# Substitutions at the interface of a minibinder and a DUF4304 protein

The starting design is an 87-residue minibinder that rests mainly against a long loop and a neighboring helix of its target, a DUF4304 domain-containing protein from Pseudonocardiaceae.

Target sequence: MESDIERNAQDWFRFMVDTNLAPGLRALGFFGVGRRFRIEGASHWGEVLVEQARSFTARAVRFTVHVGVISRDEWAEQLRVRPYYPANEVTRTHAGWQAPIGELVTVAGHSIGELWWELEVGRPFDSLSNEVLTAVREFALPAIRTHMDRT

Starting binder: MSEFERELRRMSRAELRRLLREIERAARSFERFHRIAPGLSPAEQAASAPADGGGPIPLSSPLYLKIAERLRRRARLIADAIEELDR

Structure prediction before any mutation:
Amino acid sequence: MESDIERNAQDWFRFMVDTNLAPGLRALGFFGVGRRFRIEGASHWGEVLVEQARSFTARAVRFTVHVGVISRDEWAEQLRVRPYYPANEVTRTHAGWQAPIGELVTVAGHSIGELWWELEVGRPFDSLSNEVLTAVREFALPAIRTHMDRT
Amino acid sequence: MSEFERELRRMSRAELRRLLREIERAARSFERFHRIAPGLSPAEQAASAPADGGGPIPLSSPLYLKIAERLRRRARLIADAIEELDR
Repeated sequence: MESDIERNAQDWFRFMVDTNLAPGLRALGFFGVGRRFRIEGASHWGEVLVEQARSFTARAVRFTVHVGVISRDEWAEQLRVRPYYPANEVTRTHAGWQAPIGELVTVAGHSIGELWWELEVGRPFDSLSNEVLTAVREFALPAIRTHMDRT
Repeated sequence: MSEFERELRRMSRAELRRLLREIERAARSFERFHRIAPGLSPAEQAASAPADGGGPIPLSSPLYLKIAERLRRRARLIADAIEELDR
């Protein structure tokens, strides 16, 4: 039966990002497409990048969130030197302040280090996407605001 | 070797023990809250949530367990560093 072509984990990951994460991030004040979302400050851009790990199977995708802040002046210089930055949504993290979200989850002043999620084909992902959005709201956004206040 | 492991190598035994106690206490707080939160009212949840865990997180959120698991992993690295100093 040829009609039984099923989505693999990467197709479901794209679907979850488009249907769950993007609307949730927009509700938090971000805008963007694909896996890169930005929030505007007075003199800085804040950014979250939903990043897929390199080693995956057709049945499971691991992913995390990378967080960044860059001044508008530095961003303009990056665009002058590397005009392809807007077209390459995964490479801008070489400038400004950046950190994986796990480094931003601190408890009593101590980071947890890494925070990864796994999407598995055949398992619901509403709770998974809520975890990601909660981590962005509670840990990434405060860190972004803090770094936007630095001059 | 991770950057955290490199930092541990620069710490004294006393600093490592202090850090270990703090991280284990924090991990227990997140594990406890995950366990008890389904039986609490919203006001009780606000009063009982781990102080350093940020704002409200959904009831019995797997995120609290994920945080605790990461803290426990760091605690094991600290304990290993202490043991290495003792040798």

Binder helix 4 supplies most of the interface. Its Leu63, Ile67 and Leu71 cover a hydrophobic surface that includes target Val105, Val107, Ile112, Leu115 and Phe139, while helix 2 and a binder loop touch the margins. All structures and effects described here are model predictions, untested by experiment. Each round modifies the reference, the best design so far.

## Helix 4 and the preceding loop

Round 1 combines P56K and P62K, and the model finds the variant less likely to bind. In the reference, loop residue Pro56 grazes target Arg137 and Glu138, and Pro62 of helix 4 lies against target Glu131. The variant cannot be placed reliably, and neither lysine can be singled out.

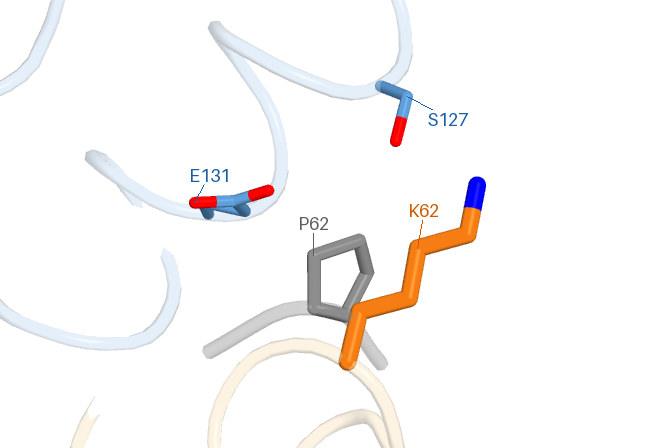
P62K overlaid on the reference pose, with the old side chain gray, the new one orange, and target Ser127 and Glu131 blue. The close-ups each come from a single predicted structure, whose polar contacts are dashed; the description keeps to bonds found in a majority of the models.

Round 2, F30I with L63S, lowers the predicted likelihood of binding. Phe30 of helix 2 originally meets target Val107, and Leu63 nestles among target Leu115, Thr134 and Ala135. A small polar serine may suit that site poorly, but the substitutions come together and the new pose is uncertain.

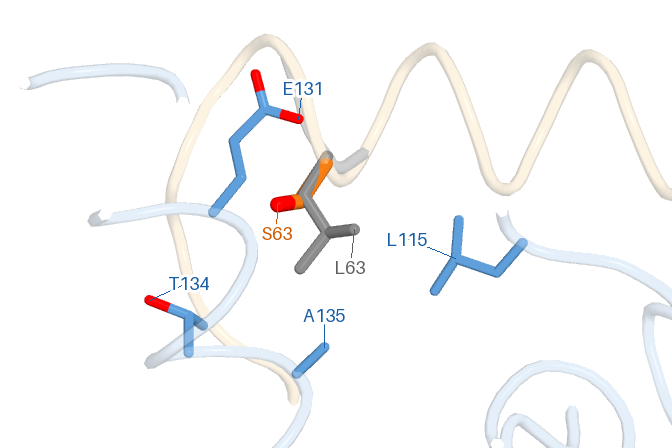
L63S overlaid on the reference pose, near target Leu115, Thr134 and Ala135.

Round 3 makes L63F alone, and binding is less likely by the model. No dependable pose emerges. Phenylalanine is still hydrophobic, so the space beside target Leu115 and Ala135 may select for leucine's size and shape.

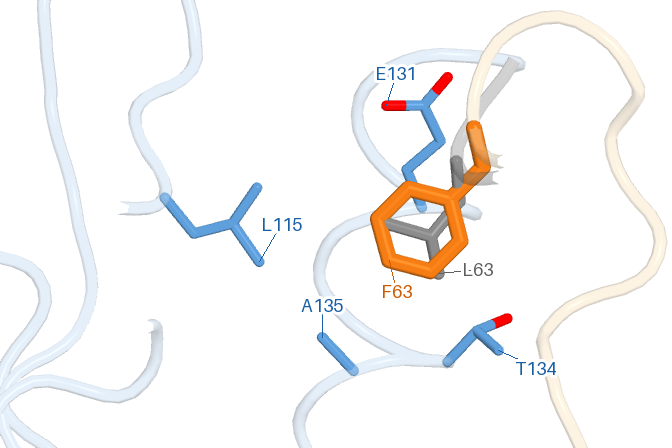
L63F beside target Leu115, Thr134 and Ala135.

Round 4 pairs P56Y with I67Y, giving a design predicted to be less likely to bind. Pro56 is peripheral, whereas Ile67 contacts target Val105, Ile112 and Phe139. A bulky tyrosine could crowd that patch, though the pair yields no trustworthy structure to check.

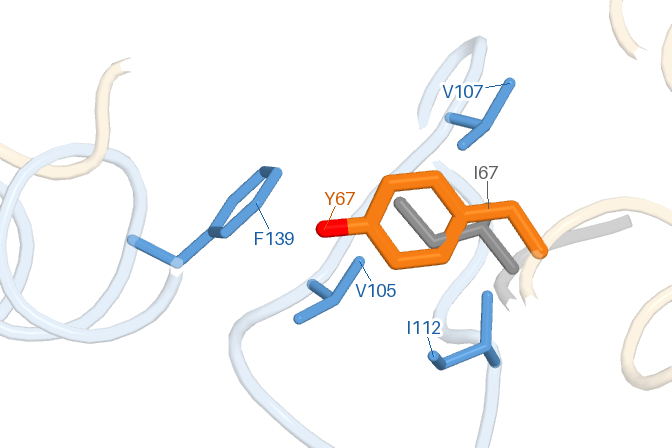
I67Y overlaid on the reference pose, among target Val105, Val107, Ile112 and Phe139.

In round 5, R70E makes modelled binding less likely. Arg70 of helix 4 leans on target Ile112 and engages target Glu114 through a salt bridge and a backbone hydrogen bond. The variant's placement is unresolved, but repulsion between the glutamates is a plausible cause.

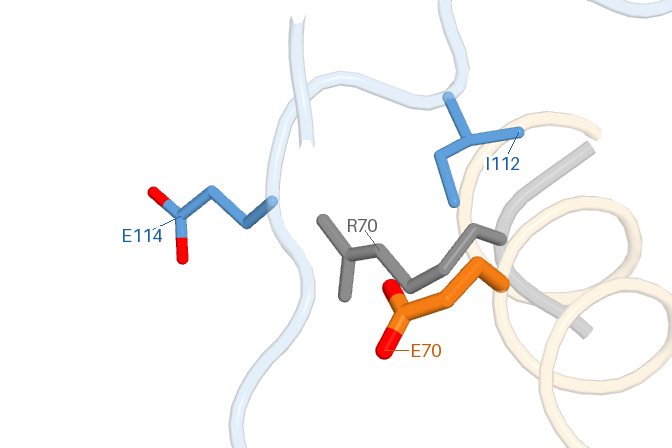
R70E beside target Ile112 and Glu114.

Round 6 introduces G53Y, which the model rates less likely to bind. Gly53 in the binder loop only brushes target Phe139, and the variant has no convincing pose. The loop may need glycine's small size or backbone freedom.

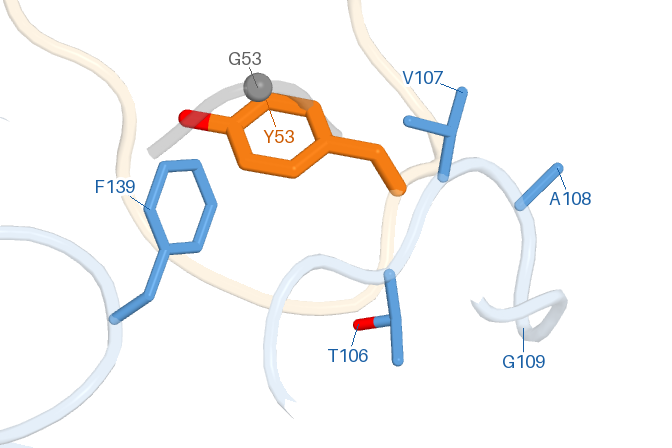
G53Y overlaid on the reference pose, near target Thr106, Val107 and Phe139.

Round 7, D52L with K66V, leaves the predicted chance of binding about the same. Loop residue Asp52 touches target Val107 and hydrogen-bonds to the Ala108 backbone, while Leu52 meets target Phe139 instead. On helix 4, valine gives up most of Lys66's contact with target Leu115 and Trp117. Gains elsewhere, including a backbone hydrogen bond between binder Gly53 and target Thr106, may offset this. The starting design remains the reference.

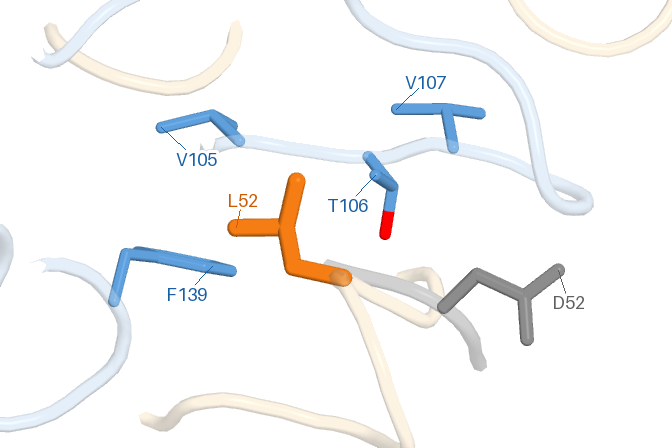
D52L near target Val107 and Phe139, with the old binder overlaid on the new pose.

## Around target His110, Glu114 and Glu131

Round 8 brings I23Y and P62S, and the design is more likely to bind, by the model. On helix 2, Ile23 scarcely reaches target His110, but Tyr23 lies against it and hydrogen-bonds to the target Ser111 backbone. Ser62 adds a hydrogen bond to target Glu131 that proline cannot donate. The binder shifts, its Phe30 and Asp52 leaving target Val107. Either substitution could be responsible, and both enter the reference.

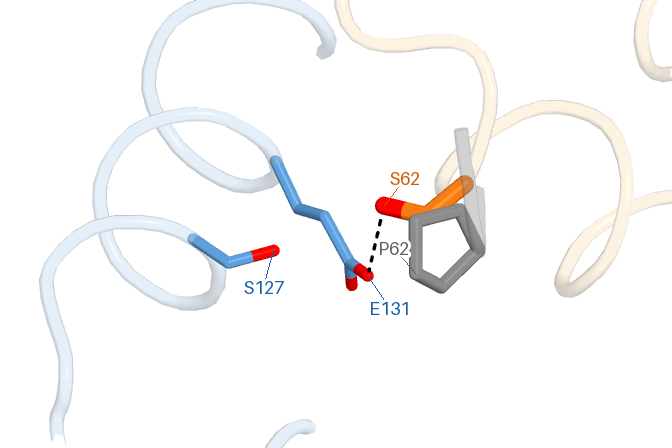
P62S beside target Ser127 and Glu131.

In round 9, R70G makes predicted binding far more likely. Glycine loses arginine's hydrogen bond to the target Glu114 backbone and most of its contact with Ile112. However, the pose shifts again: binder Glu22 hydrogen-bonds to target His110, and Phe30 returns to target Val107. Removing the long side chain may allow better seating without the negative charge of R70E. Gly70 is carried forward.

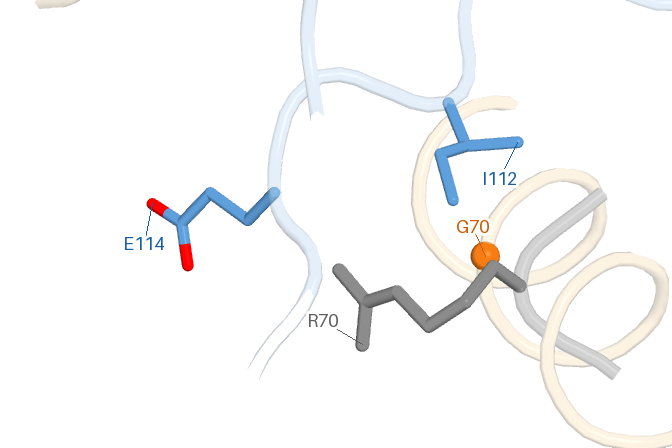
R70G beside target Ile112 and Glu114.

## The hydrophobic patch and its rim

Round 10 combines I67V and R74V, and the model judges binding far less likely. Val67 keeps target Val105 but loses Phe139. Also on helix 4, Val74 keeps target Ile112 but forfeits arginine's salt bridge to Glu103 and hydrogen bond to the Ser111 backbone. Either loss could matter.

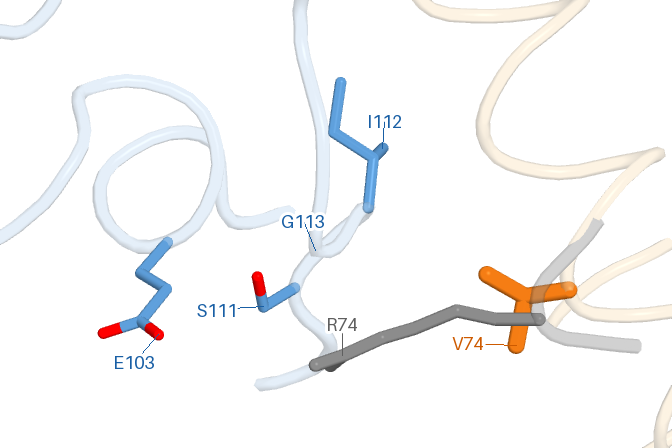
R74V near target Glu103, Ser111 and Ile112.

With D52V in round 11, the design is computed to be about as likely to bind as the reference. Asp52 now only skims target Ala108. Valine reaches target Phe139, and binder Gly53 bonds to the target Thr106 backbone, but binder Ile67 loses Phe139, perhaps cancelling the gain. The substitution is not kept.

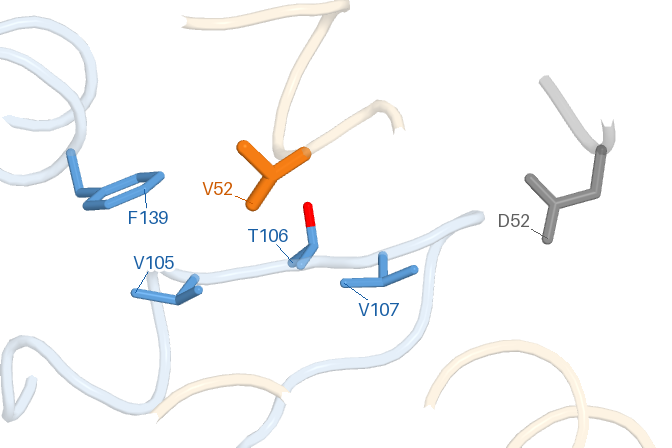
D52V near target Thr106, Val107 and Phe139, with the old binder overlaid on the new pose.

Round 12, S62N with R73Y, reduces the modelled likelihood of binding. Asn62 lacks serine's hydrogen bond to target Glu131, and Tyr73 lacks arginine's bond to the target Glu114 backbone. This suggests that at least one of these polar links from helix 4 is useful.

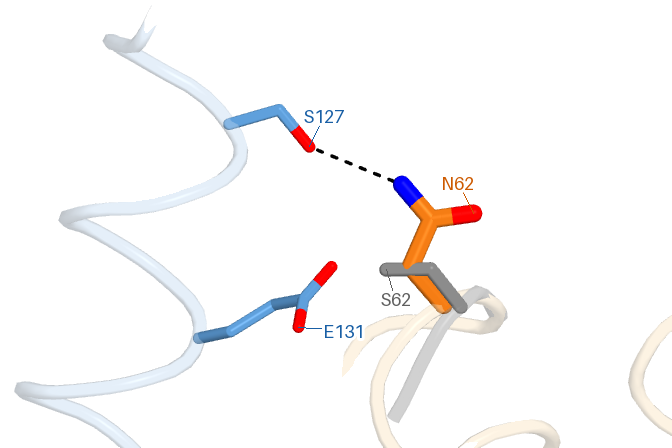
S62N beside target Ser127 and Glu131.

Round 13 tests F33A, with essentially no change in the predicted chance of binding. Neither side chain at this helix 2 position touches the target consistently, which may explain the tolerance, although binder Leu71 loses target Val107. The reference keeps Phe33.

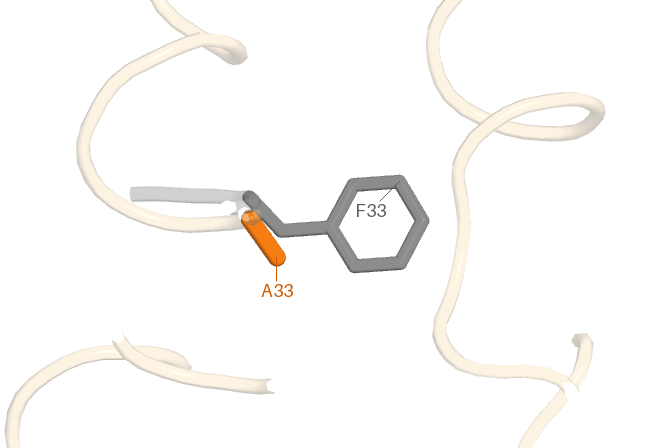
F33A, with no target residue close enough to draw.

After I67D in round 14, the design is far less likely to bind, by the model. Ile67 rests on target Val105 and Phe139, whereas aspartate holds no lasting contact and the binder sits differently. The cost of burying a charge against nonpolar side chains is the probable reason.

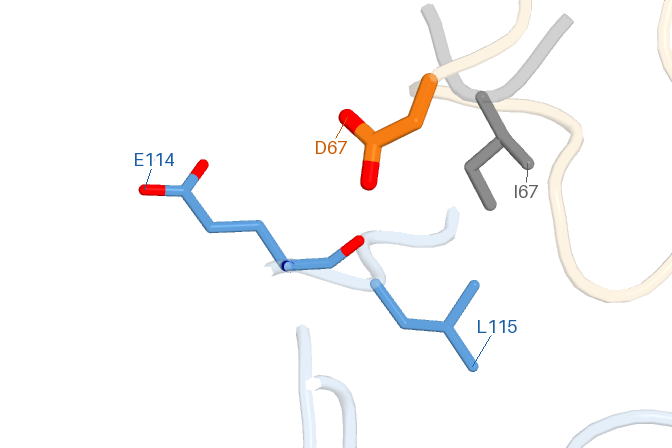
I67D with target Glu114 and Leu115, the old binder overlaid on the new pose.

## Around target Val107 and Phe139

Round 15 pairs D52Y with I57K, and modelled binding is about equally likely. Tyr52 gains target Phe139, while loop position 57 trades contacts with target Glu138 and Phe139 for a positive charge near target Arg137. The effects may balance, and neither substitution is retained.

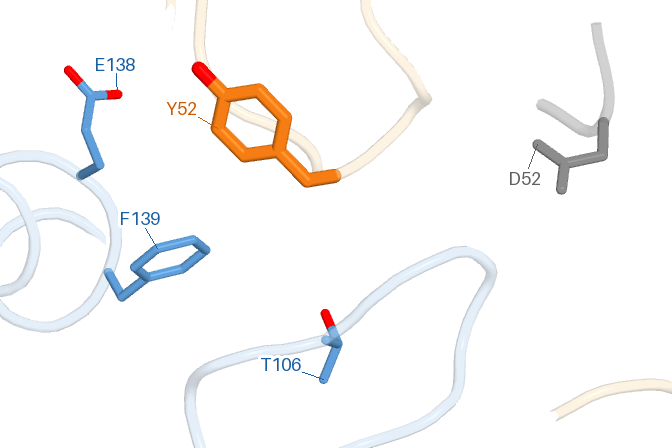
D52Y near target Thr106, Glu138 and Phe139, with the old binder overlaid on the new pose.

Round 16 joins F30I and D52V, which the model finds more likely to bind. Ile30 keeps the contact with target Val107, Val52 spans Val107 and Phe139, and binder Gly53 and Ser60 gain hydrogen bonds to target Thr106 and Glu131, respectively. Since D52V alone is neutral, the benefit seems to need Ile30, by itself or in combination. Both are kept.

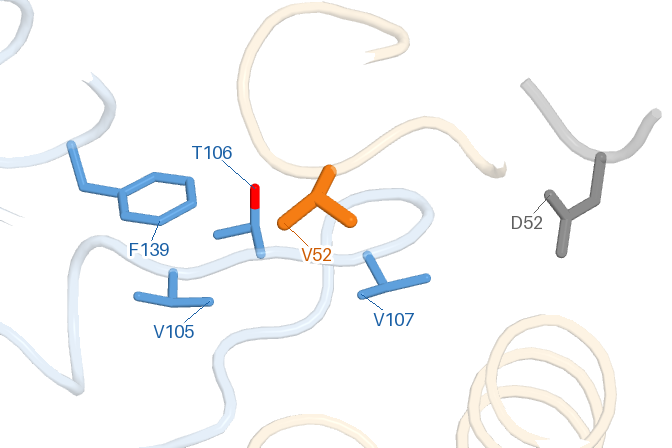
D52V near target Val105, Val107 and Phe139, with the old binder overlaid on the new pose.

## The whole interface

The best design carries I23Y, F30I, D52V, P62S and R70G, and is predicted to be far more likely to bind than the start, with a confidently modelled interface.

Final binder: MSEFERELRRMSRAELRRLLREYERAARSIERFHRIAPGLSPAEQAASAPAVGGGPIPLSSSLYLKIAEGLRRRARLIADAIEELDR

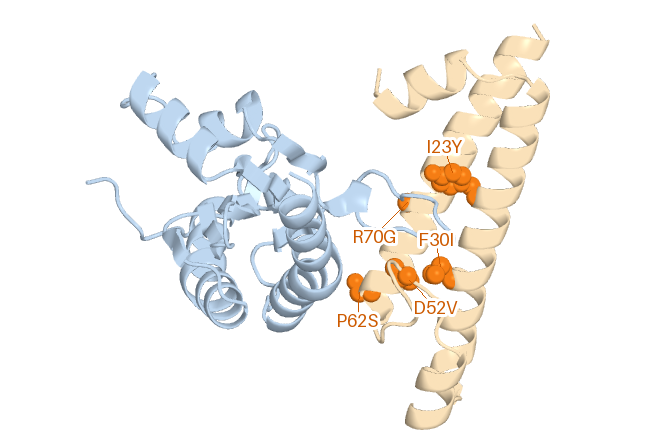
The final complex, with the target pale blue, the binder pale orange, and side chains that differ from the start as orange spheres.

The predictions favor aliphatic side chains over the target's hydrophobic surface. The evidence is clearest for binder Leu63 on target Leu115 and binder Ile67 on target Val105 and Ile112, while binder Ile30, Val52 and Leu71 surround target Val107. At the rim, the favored design offers hydrogen-bond donors: Tyr23 to the target Ser111 backbone, Ser62 to target Glu131, Arg73 to the target Glu114 backbone, and Arg74 in a salt bridge with target Glu103. Their support comes only from paired substitutions.

The model prefers glycine at binder positions 53 and 70, even though arginine at 70 makes attractive-looking contacts. It disfavors acidic residues at 67 or 70 and aromatic bulk at 53 or 63, as well as shortening 67 and 74 together.